The target is the head-to-tail stopper protein of an unclassified tailed phage (Caudoviricetes), or possibly one domain of it.

Target sequence: MNVKTKTSKRSEHIEAVRDVRSFDGGTVWADTYPNGLRVTLGDLPPQWSKELSVVDGPLYVVFSYRTPIAWRTHDRIVIPPVKYSATTTRHQNIVKEAWSL

Starting binder, an 89-residue minibinder: SAELEELAELARRLAKLYILYGKDLPEEYRKAIEEMFAALKKLRKMSGADAEKKRALIKELRARMEEALREIEAWEREFKKRKKKKKNQ

The site spans a helix end (Asp19), strands (Asp31, Thr32, Leu59, Tyr60, Arg72, Thr73) and loops (including Val20, Pro34, Asn35, Asp56, Pro58 and His74). The binder meets it with its first two helices. All structures and outcomes here are computed estimates, not measurements. Each variant is compared with the template, the best design so far, and replacements always refer to the binder.

Problem: What does Tyr18Thr do to the starting design?

Solution: It is predicted to boost binding and becomes the template. Tyrosine rests against the target's Pro58 and His74, which threonine only grazes. Meanwhile binder Ala15 reaches Pro58, binder Arg30 reaches His74, and the backbone of binder Ile19 hydrogen-bonds to target Arg72. The smaller residue may let its neighbours settle closer.

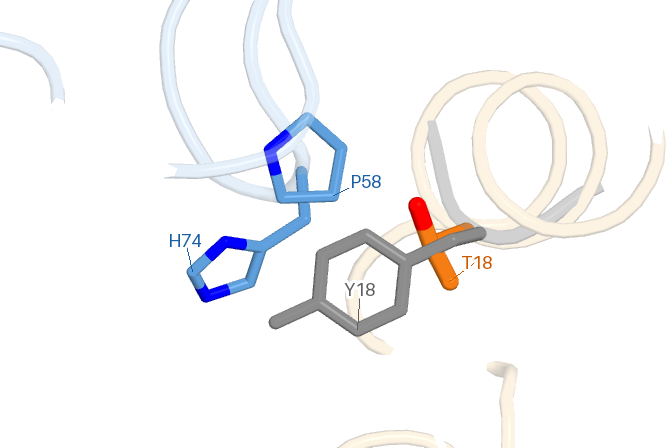
Tyr18Thr beside target Pro58 and His74, with the old side chain gray, the new one orange and target residues blue. These views use one predicted model apiece and draw its polar contacts as dashes; the text follows the consensus of the predictions, so the two can differ.

Problem: How does Met36Tyr/Phe37Met/Leu43Ile fare?

Solution: Predicted binding is about unchanged, and the template stays. Positions 36 and 43, in helix 2, make no lasting target contact before or after. Met37 keeps phenylalanine's contacts with target Pro34 and Asn35 but lets go of Pro58.

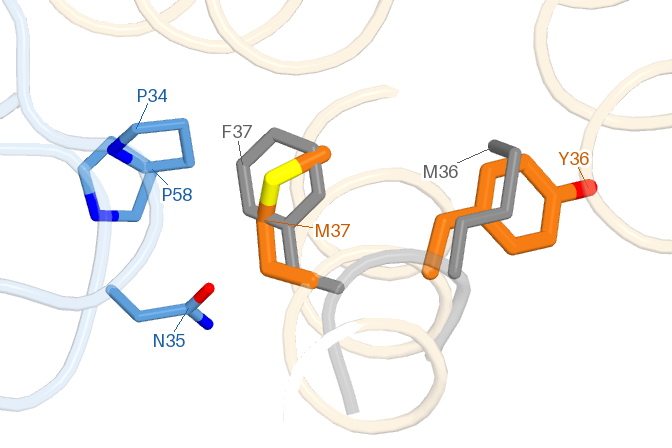
Phe37Met and Met36Tyr, with target Pro34, Asn35 and Pro58.

Problem: What follows from Lys16Arg, in helix 1?

Solution: This replacement is predicted to boost binding and is carried forward. Lysine simply leans on target Val20. Arginine does so too and adds hydrogen bonds to the backbone of Asp19 and Val20, probably because its guanidinium group offers several donors to carbonyl oxygens.

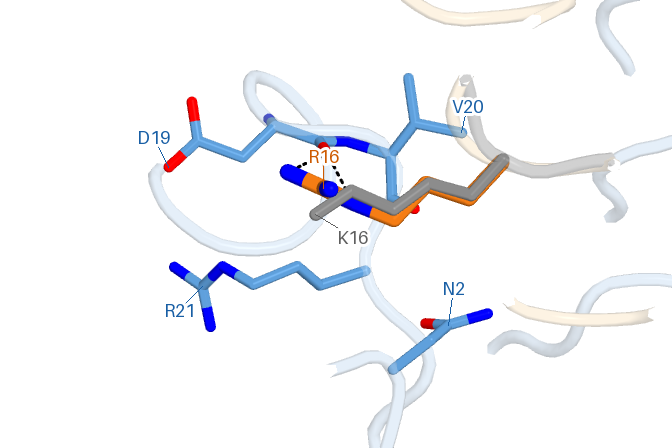
Lys16Arg near target Asp19, Val20 and Arg21.

Problem: What is the effect of Gly22Thr, in the loop after helix 1?

Solution: It is predicted to diminish binding sharply. Glycine only brushes target His74, whereas threonine presses against it and hydrogen-bonds to its backbone. However, binder Ile19 loses target Thr73, and binder Leu20 loses its backbone bond to Arg72. The turn may need glycine's flexibility to seat these neighbours.

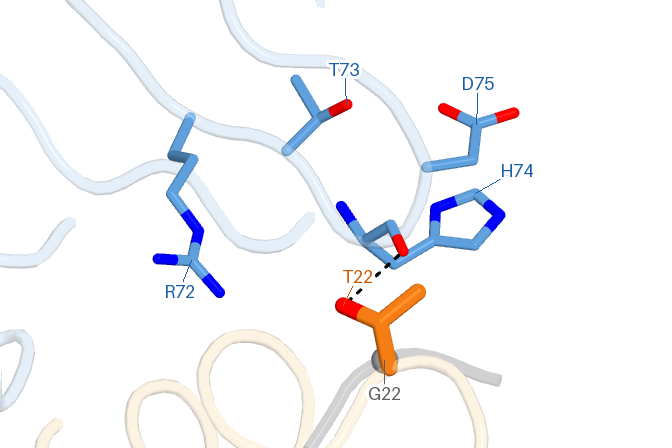
Gly22Thr alongside target Arg72, Thr73 and His74.

Problem: What about Arg16Tyr?

Solution: The variant is predicted to diminish binding greatly. The ring touches target Met1 and Val20, but arginine's bonds to the Asp19 and Val20 backbone vanish. Binder Ile19 and Leu20 also lose contacts, suggesting that the ring unseats the end of the helix.

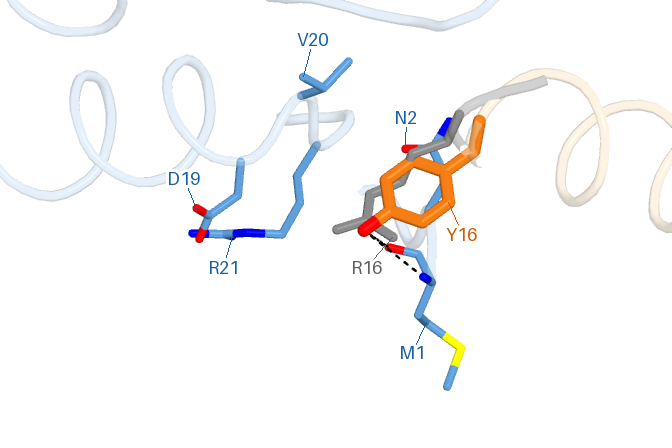
Arg16Tyr with target Met1, Asp19 and Val20.

Problem: How does Thr18Tyr/Phe37Met/Arg62Ser compare?

Solution: Together these replacements are predicted to boost binding, and all three enter the template. Tyr18 again lies against target Pro58 and His74, Met37 gives up Pro58, and binder Ile19 loses its backbone bond to Arg72. Position 62, in helix 3, has no stable target contact either way. The contacts do not explain the gain, and no single replacement can be credited.

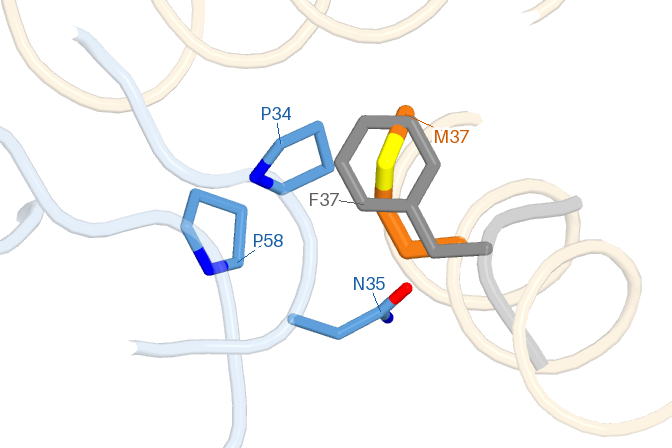
Phe37Met beside target Pro34, Asn35 and Pro58.

Problem: What happens with Ala11Ile, in helix 1?

Solution: It is predicted to diminish binding. Both residues touch target Pro34, but with isoleucine present, binder Met37 loses Pro34 and its backbone bond to Asn35. The branched side chain probably crowds helix 2 away from this loop.

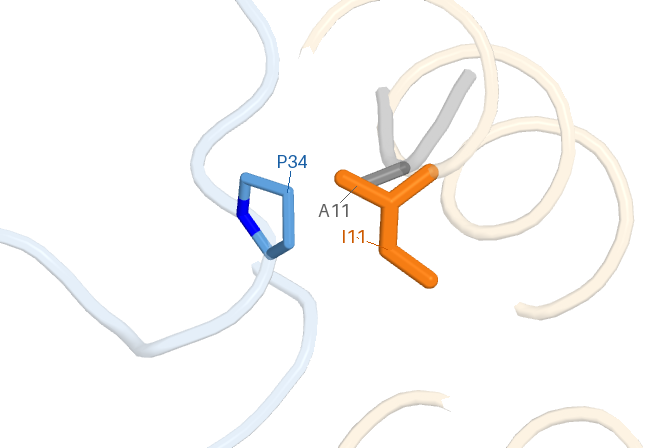
Ala11Ile next to target Pro34.

Problem: And with Ala15Pro, one turn further along?

Solution: Proline is predicted to diminish binding. It keeps alanine's contacts with target Pro34 and Pro58, but binder Ala11 and Arg12 leave Pro34, and Arg16 loses its bond to Val20. Lacking an amide hydrogen, proline probably distorts the helix, and a new salt bridge from binder Arg12 to target Asp31 does not compensate.

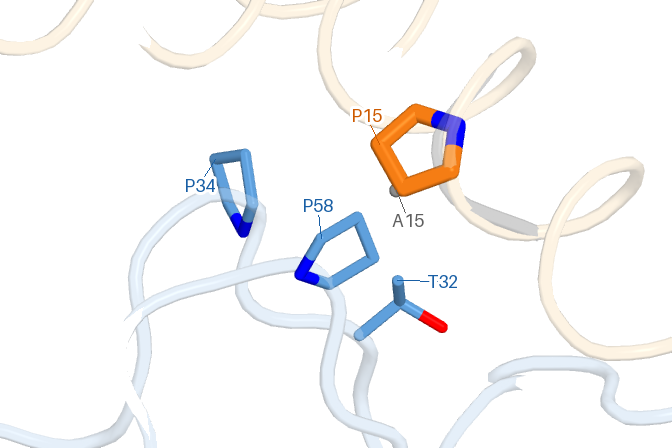
Ala15Pro with target Thr32, Pro34 and Pro58.

Problem: What does Arg16Trp do?

Solution: Tryptophan here is predicted to diminish binding. It preserves hydrogen bonds to the backbone of target Asp19 and Val20, and touches Met1 and Asn2, but drops the contact with Arg21 that arginine makes in this template. Hydrogen bonding alone seems insufficient, so arginine's slender shape or charge may also matter.

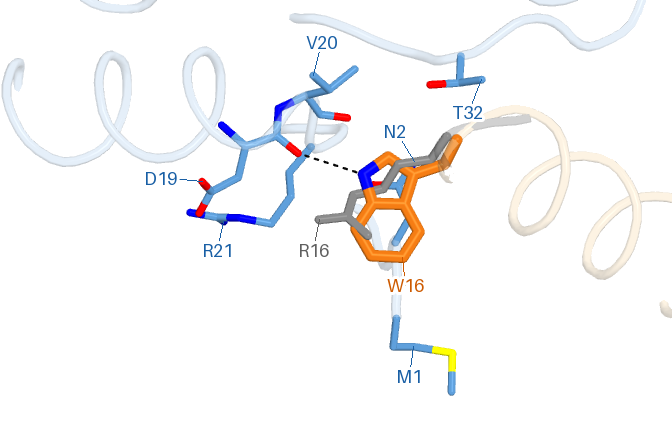
Arg16Trp among target Met1, Asn2, Asp19, Val20 and Arg21.

Problem: How does Tyr18Ser fare?

Solution: Predicted binding stays about level, so the template keeps tyrosine. Serine scarcely reaches target Pro58 and His74, but binder Arg30 meets His74 and binder Ile19 regains its backbone bond to Arg72. As with threonine, neighbours appear to make up for the missing ring.

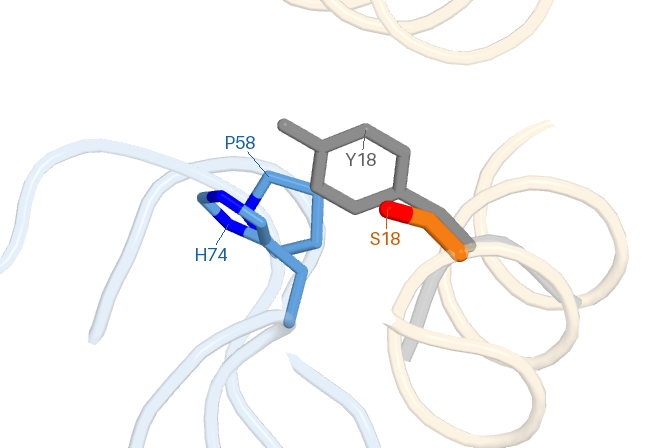
Tyr18Ser beside target Pro58 and His74.

Problem: What results from Glu9Ile/Ala15Lys/Leu40Trp?

Solution: The combination is predicted to diminish binding severely. Positions 9 and 40 are marginal to the interface before and after. Lys15 hydrogen-bonds to target Thr32 but leaves Pro34, as do binder Ala11 and Arg12, while Arg16 loses its bond to Val20. A long side chain at 15 may displace the helix, though its effect is not isolated.

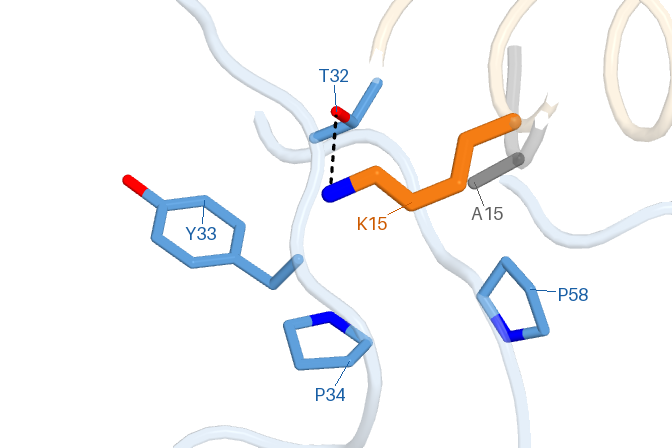
Ala15Lys with target Thr32, Pro34 and Pro58.

Problem: What about Arg12Lys/Ala15Val/Arg16Glu, all in helix 1?

Solution: This set is predicted to diminish binding. Lys12 trades target Pro34 for contacts including a salt bridge with Asp31, and Val15 additionally touches Thr32. Glu16 bonds to the backbone of Ser22 instead of Asp19 and Val20, plausibly because a carboxylate cannot donate to carbonyls. Binder Lys41 also loses its salt bridge with target Asp56.

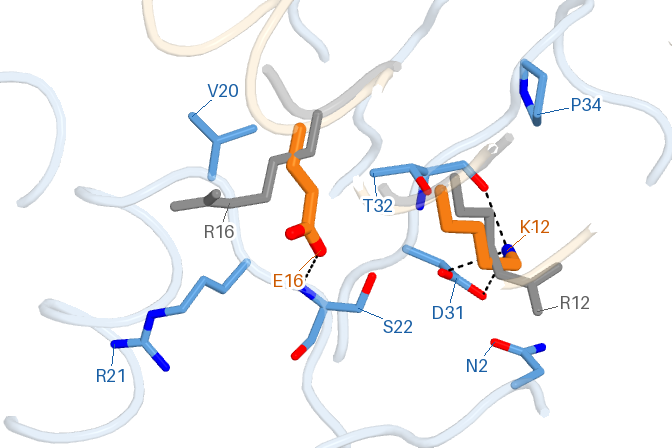
Arg16Glu and Arg12Lys near target Val20, Ser22, Asp31 and Pro34.

Problem: How does Ala15Phe/Ile19Leu/Lys41Ala compare?

Solution: It is predicted to diminish binding by a wide margin. Phe15 still touches target Pro34 and Pro58, but binder Ala11 and Arg12 slip off Pro34. Leu19 retains most of isoleucine's partners, exchanging its packing against Arg72 for a backbone bond. Ala41 cannot pair with Asp56. Crowding and the lost charge may both contribute.

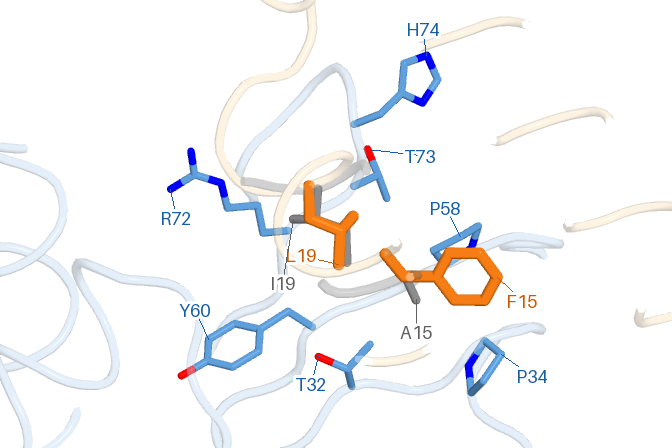
Ile19Leu and Ala15Phe with target Pro34, Pro58, Tyr60 and Arg72.

Problem: What follows from Arg16Ala/Ile19Pro/Met37Leu?

Solution: These replacements are predicted to diminish binding drastically. The binder can no longer be placed with confidence, so its new contacts are unknown. Alanine lacks arginine's side-chain donors, and proline may disrupt the helix where Ile19 nestles among target Val20, Pro58 and Tyr60, but the causes cannot be separated.

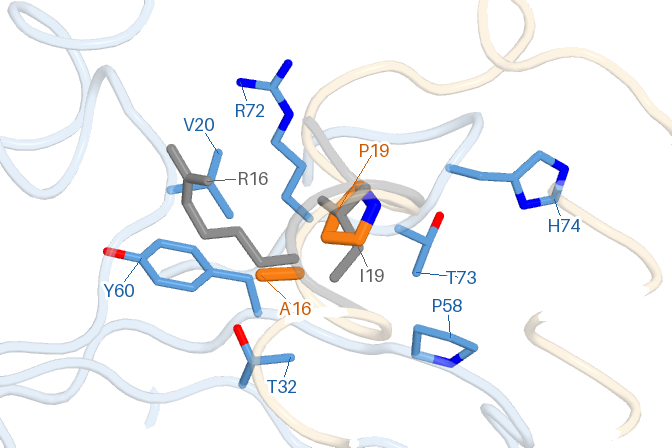
Ile19Pro and Arg16Ala, with target Val20, Pro58 and Tyr60.

Problem: What is the effect of Ile19Tyr?

Solution: Tyrosine is predicted to diminish binding steeply. It keeps most of isoleucine's neighbours and hydrogen-bonds to target Thr32, but loses Arg72. Binder Ala15 also parts from target Pro34, and binder Leu20 from Asp19. The ring is probably too large for this largely nonpolar pocket.

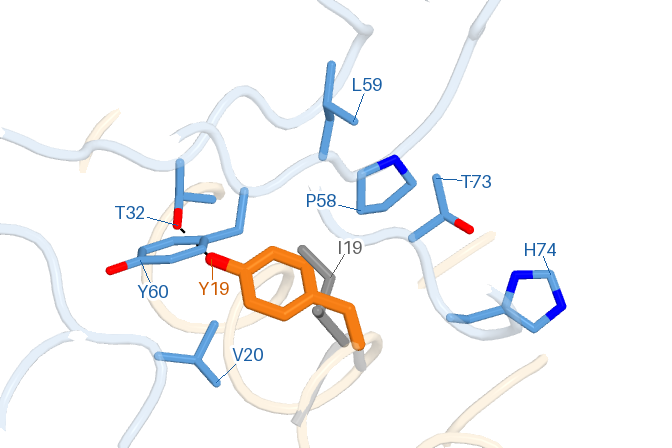
Ile19Tyr among target Val20, Thr32, Pro58 and Tyr60.

Problem: What happens with Ala15Arg/Leu40Arg/Lys41Met?

Solution: The variant is predicted to diminish binding. Arg15 adds contacts with target Thr32 and Tyr33, Arg40 remains peripheral, and Met41 forfeits the Asp56 salt bridge. Binder Ala11 and Arg12 again leave Pro34, which is consistent with limited room at position 15.

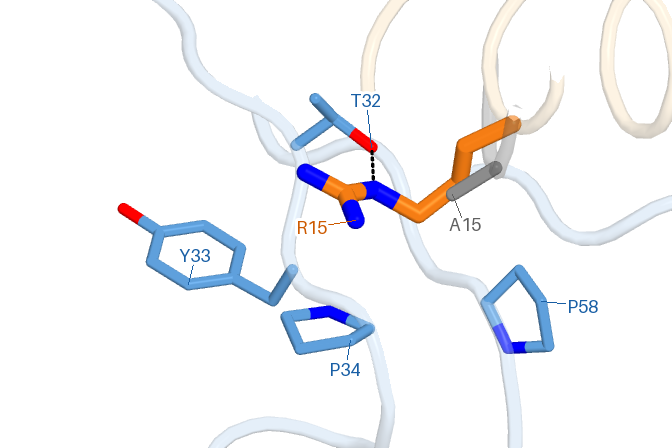
Ala15Arg beside target Thr32, Tyr33, Pro34 and Pro58.

Problem: How does Ala11Gln/Met37Gln/Lys41Asn fare?

Solution: The trio is predicted to diminish binding. Gln11 stays on target Pro34, Gln37 reaches Pro58 and hydrogen-bonds to Pro34's backbone and Asn35, and Asn41 swaps Asp56 for Asn35. Binder Arg16 loses its bond to Val20. The new polar contacts may not repay these losses and the cost of shedding water.

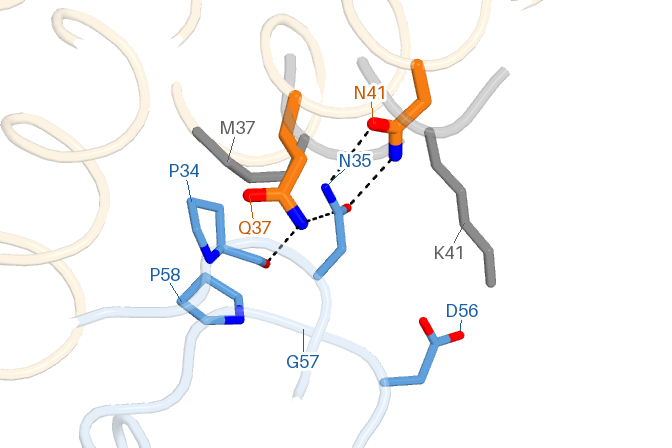
Met37Gln and Lys41Asn near target Pro34, Asn35 and Asp56.

Problem: What does Glu9Asp/Ile19Val/Met37Phe do?

Solution: It is predicted to diminish binding. Asp9 stays at the fringe, and Phe37 regains target Pro58 as binder Ala15 loses it. Val19, one carbon shorter than isoleucine, no longer reaches Leu59 or Tyr60. An underfilled pocket is a plausible cause, though it is not tested alone.

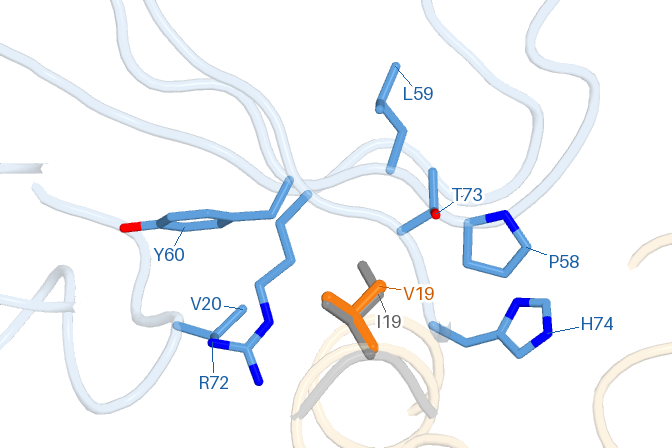
Ile19Val with target Val20, Pro58, Leu59 and Tyr60.

The best design overall carries Lys16Arg/Phe37Met/Arg62Ser relative to the start. It is predicted to bind far better, with a confidently modelled interface.

Final sequence: SAELEELAELARRLARLYILYGKDLPEEYRKAIEEMMAALKKLRKMSGADAEKKRALIKELSARMEEALREIEAWEREFKKRKKKKKNQ

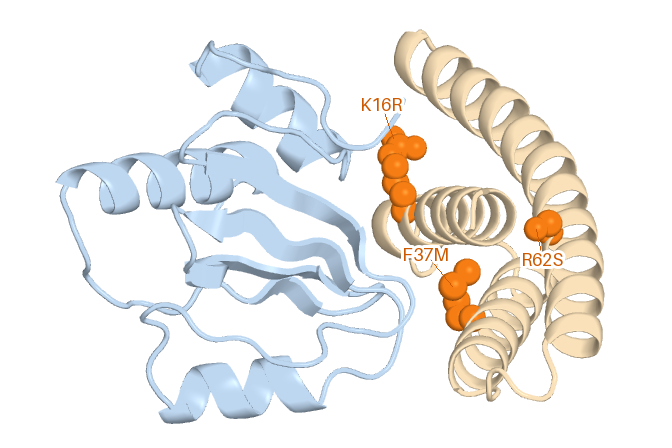
The final complex, with the target pale blue, the binder pale orange and the side chains that differ from the start as orange spheres.

For this target, the predictions favor a binder whose first helix carries most of the interface. Isoleucine at binder position 19 fills the pocket of target Val20, Pro58, Leu59, Tyr60, Arg72 and Thr73. Arginine at 16 hydrogen-bonds to the backbone of Asp19 and Val20, with Leu20 of the binder lying alongside. Alanines at 11 and 15 seem to let the helix sit close to target Pro34, and glycine suits the turn at 22. Position 18 is tolerant, accepting tyrosine, threonine or serine.

In helix 2, the favored designs place methionine or phenylalanine at 37 against target Pro34 and keep Lys41 opposite Asp56, although that lysine is never replaced alone. The predictions disfavor aromatic rings at 16, tyrosine at 19, proline within helix 1 and added bulk at 11, 15 or 22, especially where a new contact comes at the expense of those the neighbours already make.